# A nanobody against an Oleaceae SUMO-like protein

The target, small ubiquitin-related modifier 2-like from Oleaceae: MAVNSNGKRPLEMPIDHPKIKLCIKTQDGDEVYYRVRRDRKIHSLLMAYCKEKNFEYEVMRFVYDGRRLDVKKTPDEIGMEDEDSIDAFTHGSGGGYLTMTLG

The starting binder, a 126-residue nanobody (VHH): QVQLQESGGGLVQAGGSLRLSCAASERLDSFRGMGWFRQGPGKEREFAAAIRLSDGKTYYADSVKGRFTISRDNDKNTVYLQMNSLKPDDTAVYYCAAIDRDRDGRFRNAEGYDYWGQGTQVTVSS

Structure prediction before any mutation:
């Protein structure tokens, strides 16, 4: 990160980026991408997704890396990384995913 | 009790290569991830590389990206770190570490790792 002619030191250190890109995927192949703060509870992302898709939050299941998401945790607490995906299921479809990821 | 055993460390000239191995006493699918951390003289332990064992996604520190490659052999319960284009700054004790399957946390954060090896010395001479 170069300093421009204003003489300011680099604006960013190579430590952690405050936001990451996450993808939410449904079984039908629909994909939506969000840039989210790594220190904000994942619940807000899931609510935004449901609002965008006109889904009822209460009938949805969300799975990350074969595990059901704890919506009160942040991406950092869960261990999410940039470019990771969350699988979204509607009522009646979640059992197959859990079986596939436990193996 | 989970045990991790590193091997492959040693003395190498700058520009050279080494491959570290970490053999686990359990199947790799009992872990969420495995990784390598290193501690140079007078420095804090730092993240080098990790692999998520569910799908093989890899993570690297910027300082090693492009030069180091983490991989695994599930049949041997072993994770490898191929280190190419070694520099004197890569001199460190390299520790293998593993995260339980149910454990949350970032792969880059040492405090999230449940099991640790003894370490193997890598020395890169100029």
């Amino acid at each position: 990160m170069a300093v421009n002619s204003n003489g300011k030191r680099p604006l960013e250190m190579p430590i952690d980026h405050p936001k990451i890109k996450l993808c939410i995927k449904t079984q039908d192949g629909d994909e939506v991408y969000y840039r989210v703060r790594r220190d904000r509870k994942i619940h807000s992302l899931l609510m935004a997704y449901c609002k965008e898709k006109n889904f009822e939050y209460e009938v949805m299941r969300f799975v990350y890396d074969g595990r059901r998401l704890d919506v009160k945790k942040t991406p950092d607490e869960i261990g999410m990384e940039d470019e990771d995906s969350i699988d979204a299921f509607t009522h009646g479809s979640g059992g197959g995913y859990l079986t596939m990821t436990l193996g | 009790q989970v045990q991790l055993q590193e091997s492959g460390g040693g003395l190498v000239q700058a520009g050279g290569s080494l491959r570290l191995s970490c053999a686990a006493s359990e199947r790799l699918d009992s872990f969420r991830g495995m990784g390598w951390f290193r501690q140079g003289p007078g420095k804090e332990r730092e993240f080098a590389a990790a692999i998520r064992l569910s799908d093989g996604k890899t993570y690297y520190a910027d300082s090693v990206k492009g030069r180091f490659t983490i991989s695994r052999d599930n049949d041997k319960n072993t994770v490898y770190l191929q280190m190419n284009s070694l520099k004197p700054d890569d001199t460190a004790v390299y520790y293998c570490a593993a995260i339980d399957r149910d454990r949350d946390g970032r792969f880059r954060n040492a405090e999230g790792y449940d099991y640790w090896g003894q370490g193997t010395q890598v020395t890169v001479s100029s």

The site is mostly loop and largely acidic. Target Asp65, Glu81 and Asp84 offer negative charge, Arg67 and Lys73 offer positive charge, and a helical stretch presents Asp76, Glu77 and the nonpolar Ile78. The nanobody approaches through its three binding loops, CDR1, CDR2 and CDR3.

All structures and binding effects described here are computed rather than measured. Residues are numbered sequentially, not by an antibody scheme. Each variant is made from the best binder so far, called the reference, and compared with it.

## p.Asp29Tyr + p.Asp104Lys + p.Gly105Asn

In CDR3, Asp104 forms salt bridges with target Arg67 and Lys73 and rests against Ile78, while Gly105 hydrogen-bonds, backbone to backbone, with target Glu77 and Ile78. Asp29 in CDR1 has no lasting contact.

Together, the substitutions are expected to weaken binding greatly, and they are dropped. No reliable pose emerges. Lysine facing two basic residues is a plausible cause, though its effect is not isolated.

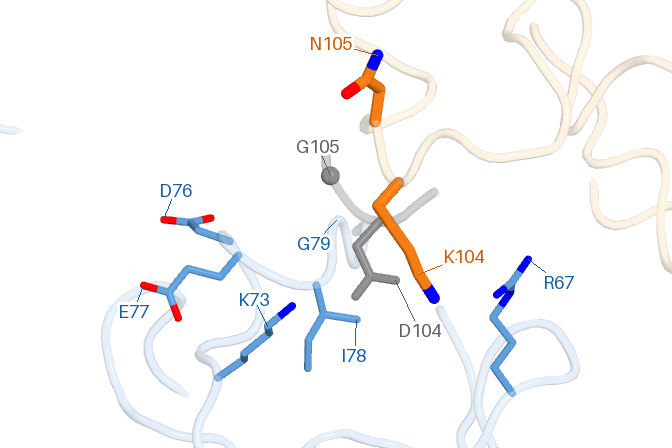
Binder p.Asp104Lys + p.Gly105Asn near target Arg67, Lys73, Glu77 and Ile78, with old side chains gray, new ones orange and target residues blue. Throughout, dashed lines are the polar contacts of just the one model drawn; the text goes by what most predictions agree on, which may be fewer bonds.

## p.Tyr59Lys + p.Asp104Val + p.Arg108His

Tyr59 in CDR2 lies against target Glu81, which Arg108 in CDR3 only grazes. Binder Asp104 holds its salt bridges.

The prediction flags a large possible loss of affinity, so the reference stands. The binder cannot be placed with confidence. Losing the aromatic ring, the carboxylate or both may be responsible.

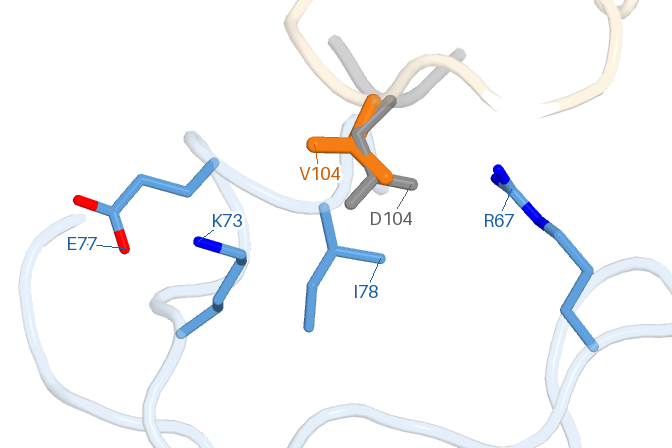
Binder p.Asp104Val beside target Arg67, Lys73, Glu77 and Ile78.

## p.Arg52Lys + p.Ser54Ala + p.Asp104Glu

In CDR2, Arg52 hydrogen-bonds to target Tyr64 and pairs with Asp84, and Ser54 hydrogen-bonds to target Asp65. Binder Asp104, the partner of target Arg67 and Lys73, gains a methylene group.

In this variant, the modelled association is far weaker than in the reference, which is retained. No dependable pose is found. Every charge is preserved, so side-chain reach and hydrogen bonding probably matter too.

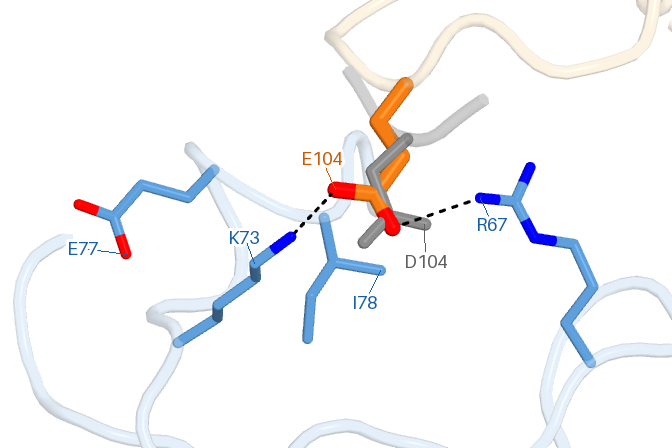
Binder p.Asp104Glu beside target Arg67, Lys73, Glu77 and Ile78.

## p.Ser54Asn + p.Asp104Trp + p.Phe107Arg

Binder Ser54 bonds to target Asp65, binder Asp104 bridges the basic pair, and Phe107 in CDR3 brushes target Glu81.

Introduced together, these substitutions give a predicted affinity that is roughly conserved, and they are not carried forward. Asn54 sits against target Asp65, and Trp104 against target Arg67 and Ile78. Arg107 forms a salt bridge with target Asp65, a hydrogen bond with Tyr64 and a backbone hydrogen bond with Glu81. Binder Arg32 and Tyr59 also gain contacts, with target Asp65 and Asp84 respectively. These additions may offset the lost salt bridges.

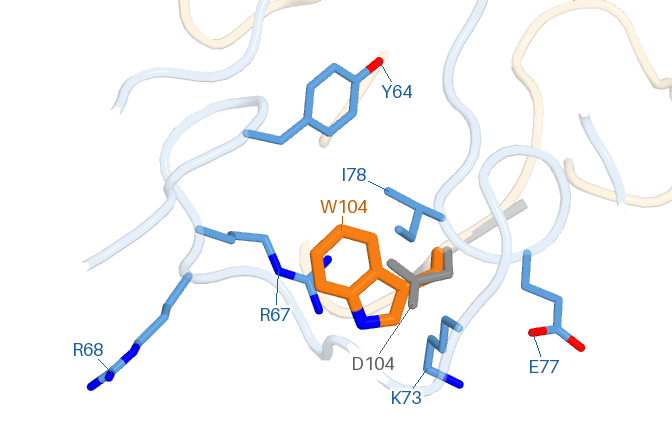
Binder p.Asp104Trp among target residues including Tyr64, Arg67, Lys73 and Ile78.

## p.Arg103Ala

Arg103 in CDR3 makes only glancing contact with target Arg67.

Computationally, the binder carrying alanine here binds much less favorably than the reference, and it is set aside. It has no well-defined pose. So faint an original contact does not explain the loss.

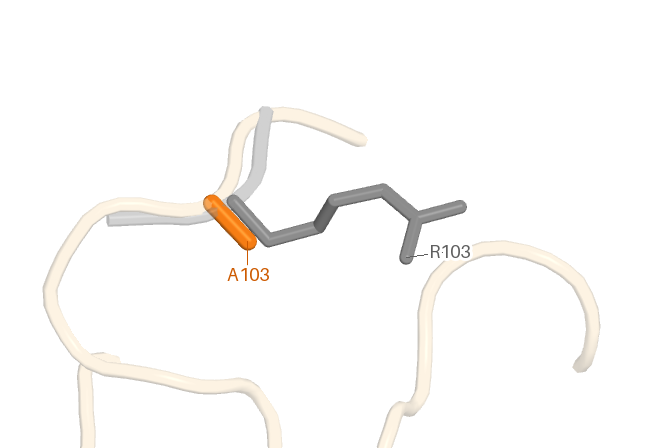
Binder p.Arg103Ala, with no target residue close enough to be drawn.

## p.Arg32Trp + p.Arg52Leu + p.Tyr59Gln

Arg32 in CDR1 sits near the like charge of target Arg67. Binder Arg52 engages target Tyr64 and Asp84, and binder Tyr59 leans on target Glu81.

The combination is expected to weaken binding sharply and is discarded. No trustworthy pose results. Any relief from repulsion may be outweighed by stripping arginines from a binder that faces an acidic surface, or by losing the tyrosine ring.

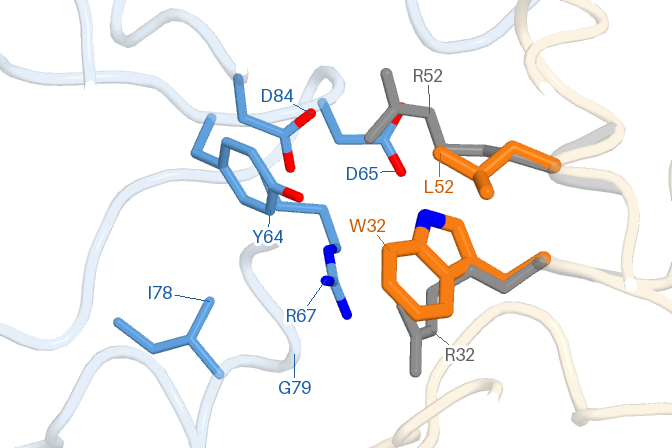
Binder p.Arg32Trp + p.Arg52Leu laid onto the reference pose, near target Tyr64, Asp65, Arg67 and Asp84.

## p.Arg101His

Arg101 in CDR3 forms a salt bridge with target Asp65.

The calculation flags a possible affinity loss, and arginine stays. His101 merely skims target Arg67. Shorter and mostly uncharged at neutral pH, histidine is probably unable to maintain the bridge.

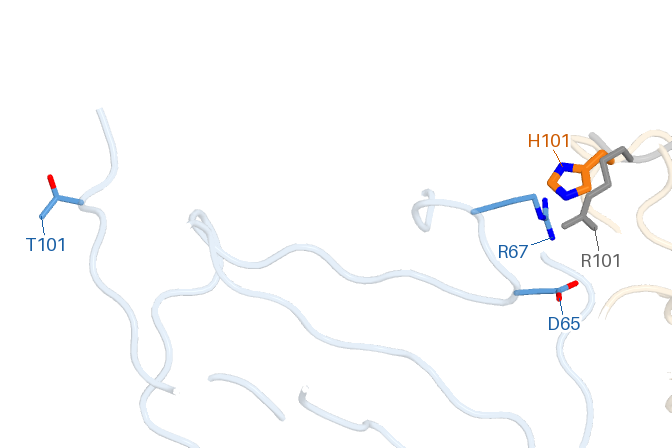
Binder p.Arg101His with target Asp65, Arg67 and Thr101.

## p.Tyr59Asn

Binder Tyr59, which rests on target Glu81, is now replaced alone.

In this variant, predicted binding is far weaker than in the reference, so tyrosine is kept. The complex has no convincing pose. A small amide presumably cannot supply the reach and broad packing surface of the ring.

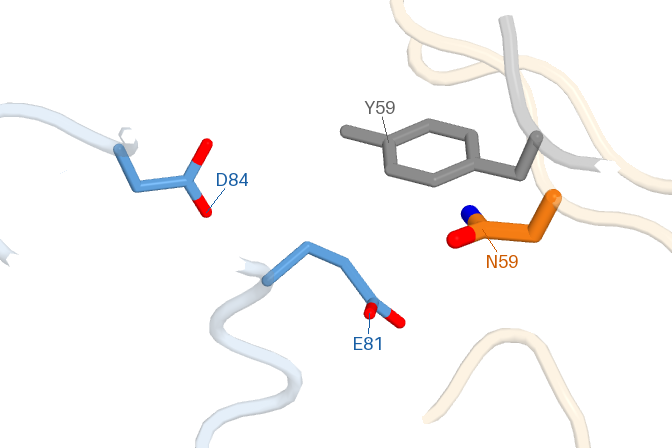
Binder p.Tyr59Asn with target Glu81 and Asp84.

## p.Gly105Lys

Binder Gly105 makes main-chain hydrogen bonds with target Glu77 and Ile78.

Introduced into the binder, p.Gly105Lys gives an improved predicted affinity, and this variant becomes the reference. Lys105 only brushes target Ile78 and Gly79. Elsewhere, binder Arg32 gains a salt bridge with target Asp65 and hydrogen bonds to Tyr64 and the Gly79 backbone, while binder Lys57 loses its salt bridge with target Asp84. The benefit seems to come from a resettled interface more than from the lysine's own contacts.

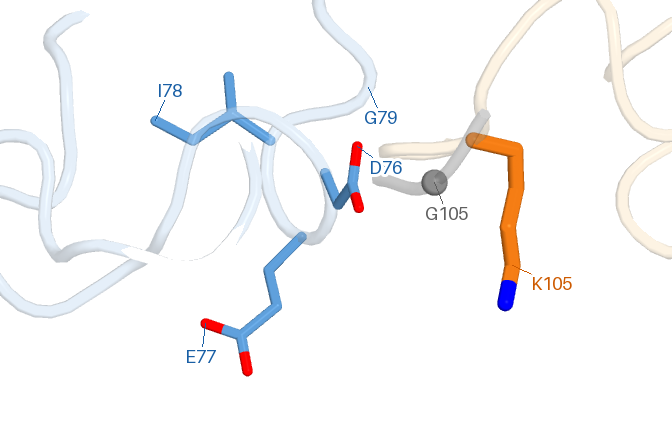
Binder p.Gly105Lys beside target Asp76, Glu77, Ile78 and Gly79.

## p.Ser54Asn + p.Asp102Asn + p.Arg103Ala

In the new reference, binder Ser54 hydrogen-bonds to target Asp65. In CDR3, Asp102 grazes target Arg67, to which binder Arg103 makes a backbone hydrogen bond.

Computationally, this variant binds more favorably than the reference and replaces it. Asn54 keeps the bond to target Asp65 and adds packing. Asn102 now supplies the backbone bond to target Arg67, leaving Ala103 scarcely in contact. That handover may explain why p.Arg103Ala, costly alone in the starting binder, is tolerated here, although no single substitution can be credited with the gain.

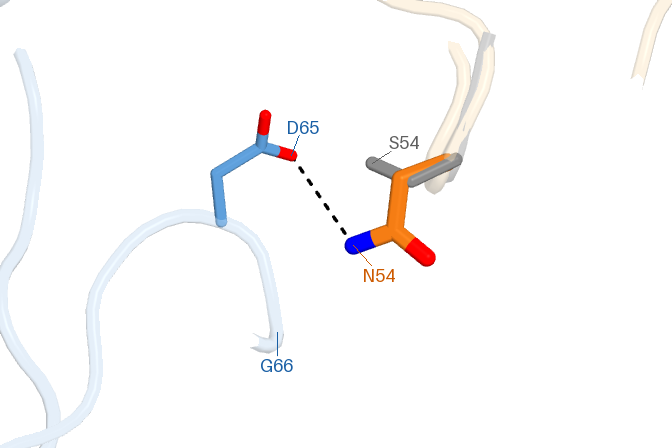
Binder p.Ser54Asn near target Asp65 and Gly66, with the old binder laid onto the new pose.

## p.Arg32Asn + p.Arg52Ser + p.Asp104Arg

Binder Arg32 now engages target Tyr64, Asp65 and Gly79. Binder Arg52 bridges target Asp65 and Asp84, and binder Asp104 still pairs with target Arg67 and Lys73.

These substitutions are expected to weaken binding severely and are not kept. No pose can be assigned reliably. The likely cause is lost charge complementarity at both the acidic and basic parts of the site.

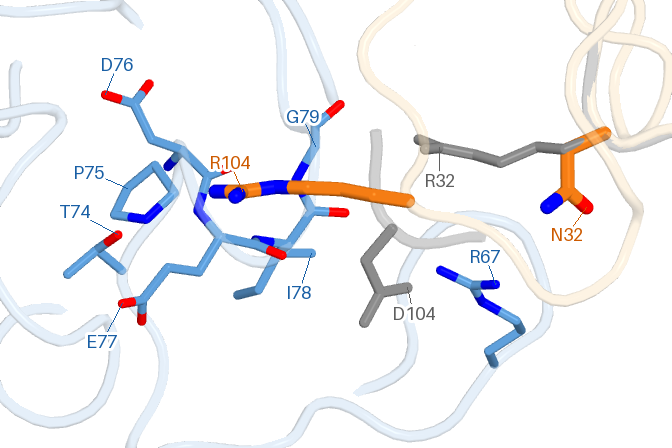
Binder p.Arg32Asn + p.Asp104Arg laid onto the reference pose, near target Arg67, Glu77, Ile78 and Gly79.

## p.Leu28Thr + p.Leu53Gly + p.Asp100Ala

Leu28, Leu53 and Asp100 lie in CDR1, CDR2 and CDR3 respectively, and none touches the target persistently.

The prediction flags a possible affinity gain, and all three substitutions enter the reference. The new residues also lack stable contacts, and binder Arg32 loses its hydrogen bond to target Tyr64. The contacts do not explain the gain, which might reflect altered loop shape.

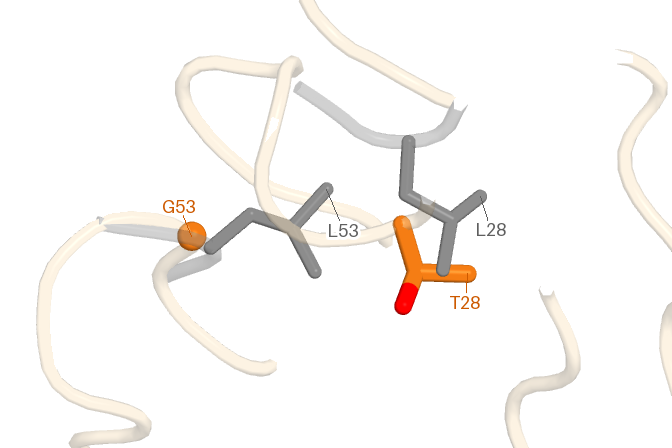
Binder p.Leu28Thr + p.Leu53Gly, with no target residue near enough to be drawn.

## p.Arg32Gly + p.Tyr59His + p.Arg106Glu

Binder Arg32 holds target Asp65 and Gly79, and binder Tyr59 contacts target Glu81 and Asp84. Arg106 in CDR3 forms salt bridges with target Asp76 and Glu81, close to target Arg38.

In this variant, the computed interaction is far weaker than in the reference, which stands. No credible pose is obtained. Removing one arginine and turning another into an acid probably suits this acidic surface poorly, and losing the tyrosine may add to the cost.

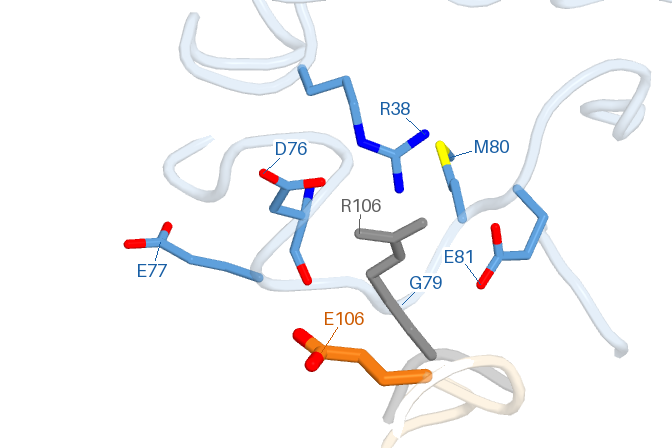
Binder p.Arg106Glu laid onto the reference pose, near target Arg38, Asp76, Gly79 and Glu81.

## p.Asp104Arg

Binder Asp104, bridging target Arg67 and Lys73 and lying against Ile78, has its charge reversed with no other change.

Introduced alone, p.Asp104Arg compromises the predicted affinity and is dropped. Arg104 still meets target Ile78, but the salt bridges vanish, as does the backbone bond from binder Asn102 to target Arg67. Binder Arg32 is no longer close to that like charge, apparently too small a relief to compensate.

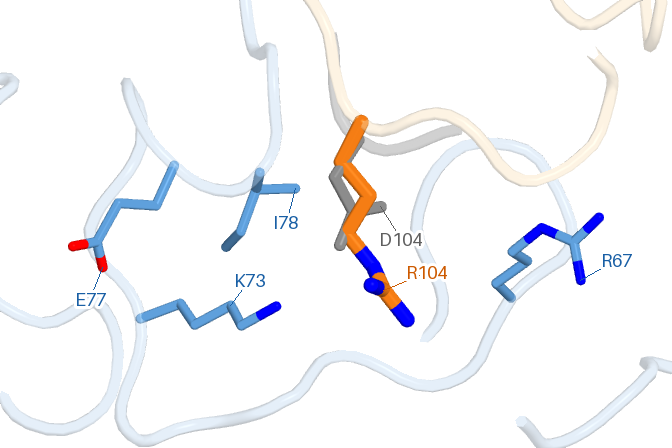
Binder p.Asp104Arg beside target Arg67, Lys73, Glu77 and Ile78.

## p.Asp104Tyr

The same salt-bridging binder aspartate gives way to a neutral aromatic residue.

Computationally, this variant binds less favorably than the reference, so aspartate remains. Tyr104 lies against target Arg67 and Ile78, and binder Arg52 and Asn102 gain hydrogen bonds to target Tyr64 and Arg67 respectively. These seem not to repay the lost salt bridges, which suggests that the earlier tryptophan may have relied on its accompanying substitutions.

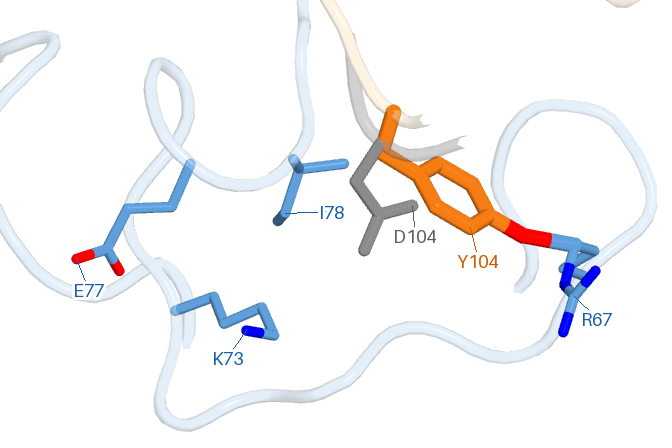
Binder p.Asp104Tyr beside target Arg67, Lys73, Glu77 and Ile78.

## p.Arg108Tyr

Binder Arg108 now meets target Glu81 through packing, a backbone hydrogen bond and a salt bridge.

The substitution is expected to leave binding about as it is, and it is not adopted. Tyr108 retains the packing and backbone bond, so the salt bridge probably contributes little.

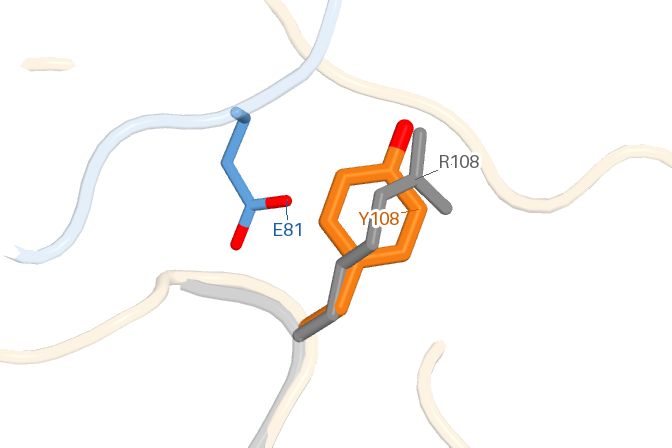
Binder p.Arg108Tyr with target Glu81.

## The resulting binder

The best design overall: QVQLQESGGGLVQAGGSLRLSCAASERTDSFRGMGWFRQGPGKEREFAAAIRGNDGKTYYADSVKGRFTISRDNDKNTVYLQMNSLKPDDTAVYYCAAIARNADKRFRNAEGYDYWGQGTQVTVSS

It carries p.Leu28Thr + p.Leu53Gly + p.Ser54Asn + p.Asp100Ala + p.Asp102Asn + p.Arg103Ala + p.Gly105Lys. Its predicted binding is far better than that of the starting nanobody, with moderate confidence in the modelled interface.

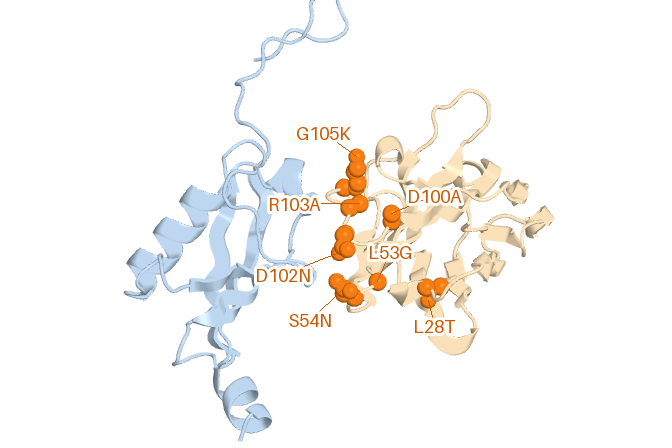
The whole final complex, with the target pale blue, the binder pale orange and side chains that differ from the start as orange spheres.

## What this target wants from a binder

The predictions favor charges matched to each part of the site. Binder arginines serve the acids: Arg32 pairs with target Asp65, Arg52 with target Asp65 and Asp84, and Arg106 with target Asp76 and Glu81. They are replaced only in combinations, so their individual worth is uncertain. Opposite target Arg67 and Lys73, binder position 104 favors aspartate.

Packing and hydrogen bonds complete the modelled interface. Binder position 59 favors tyrosine against target Glu81 and Asp84, and asparagines at 54 and 102 fit against target Asp65 and Arg67. Binder Phe107 and Arg108 make backbone bonds to target Glu81, with tyrosine also tolerated at 108. Lysine is preferred to glycine at binder position 105, apparently indirectly.

The predictions argue against a basic residue or a lone change to tyrosine at binder position 104, a smaller side chain at 59, histidine at 101, and removing several interface arginines together. Loop residues with little target contact also deserve care, since their computed effects can be large and can depend on the surrounding sequence.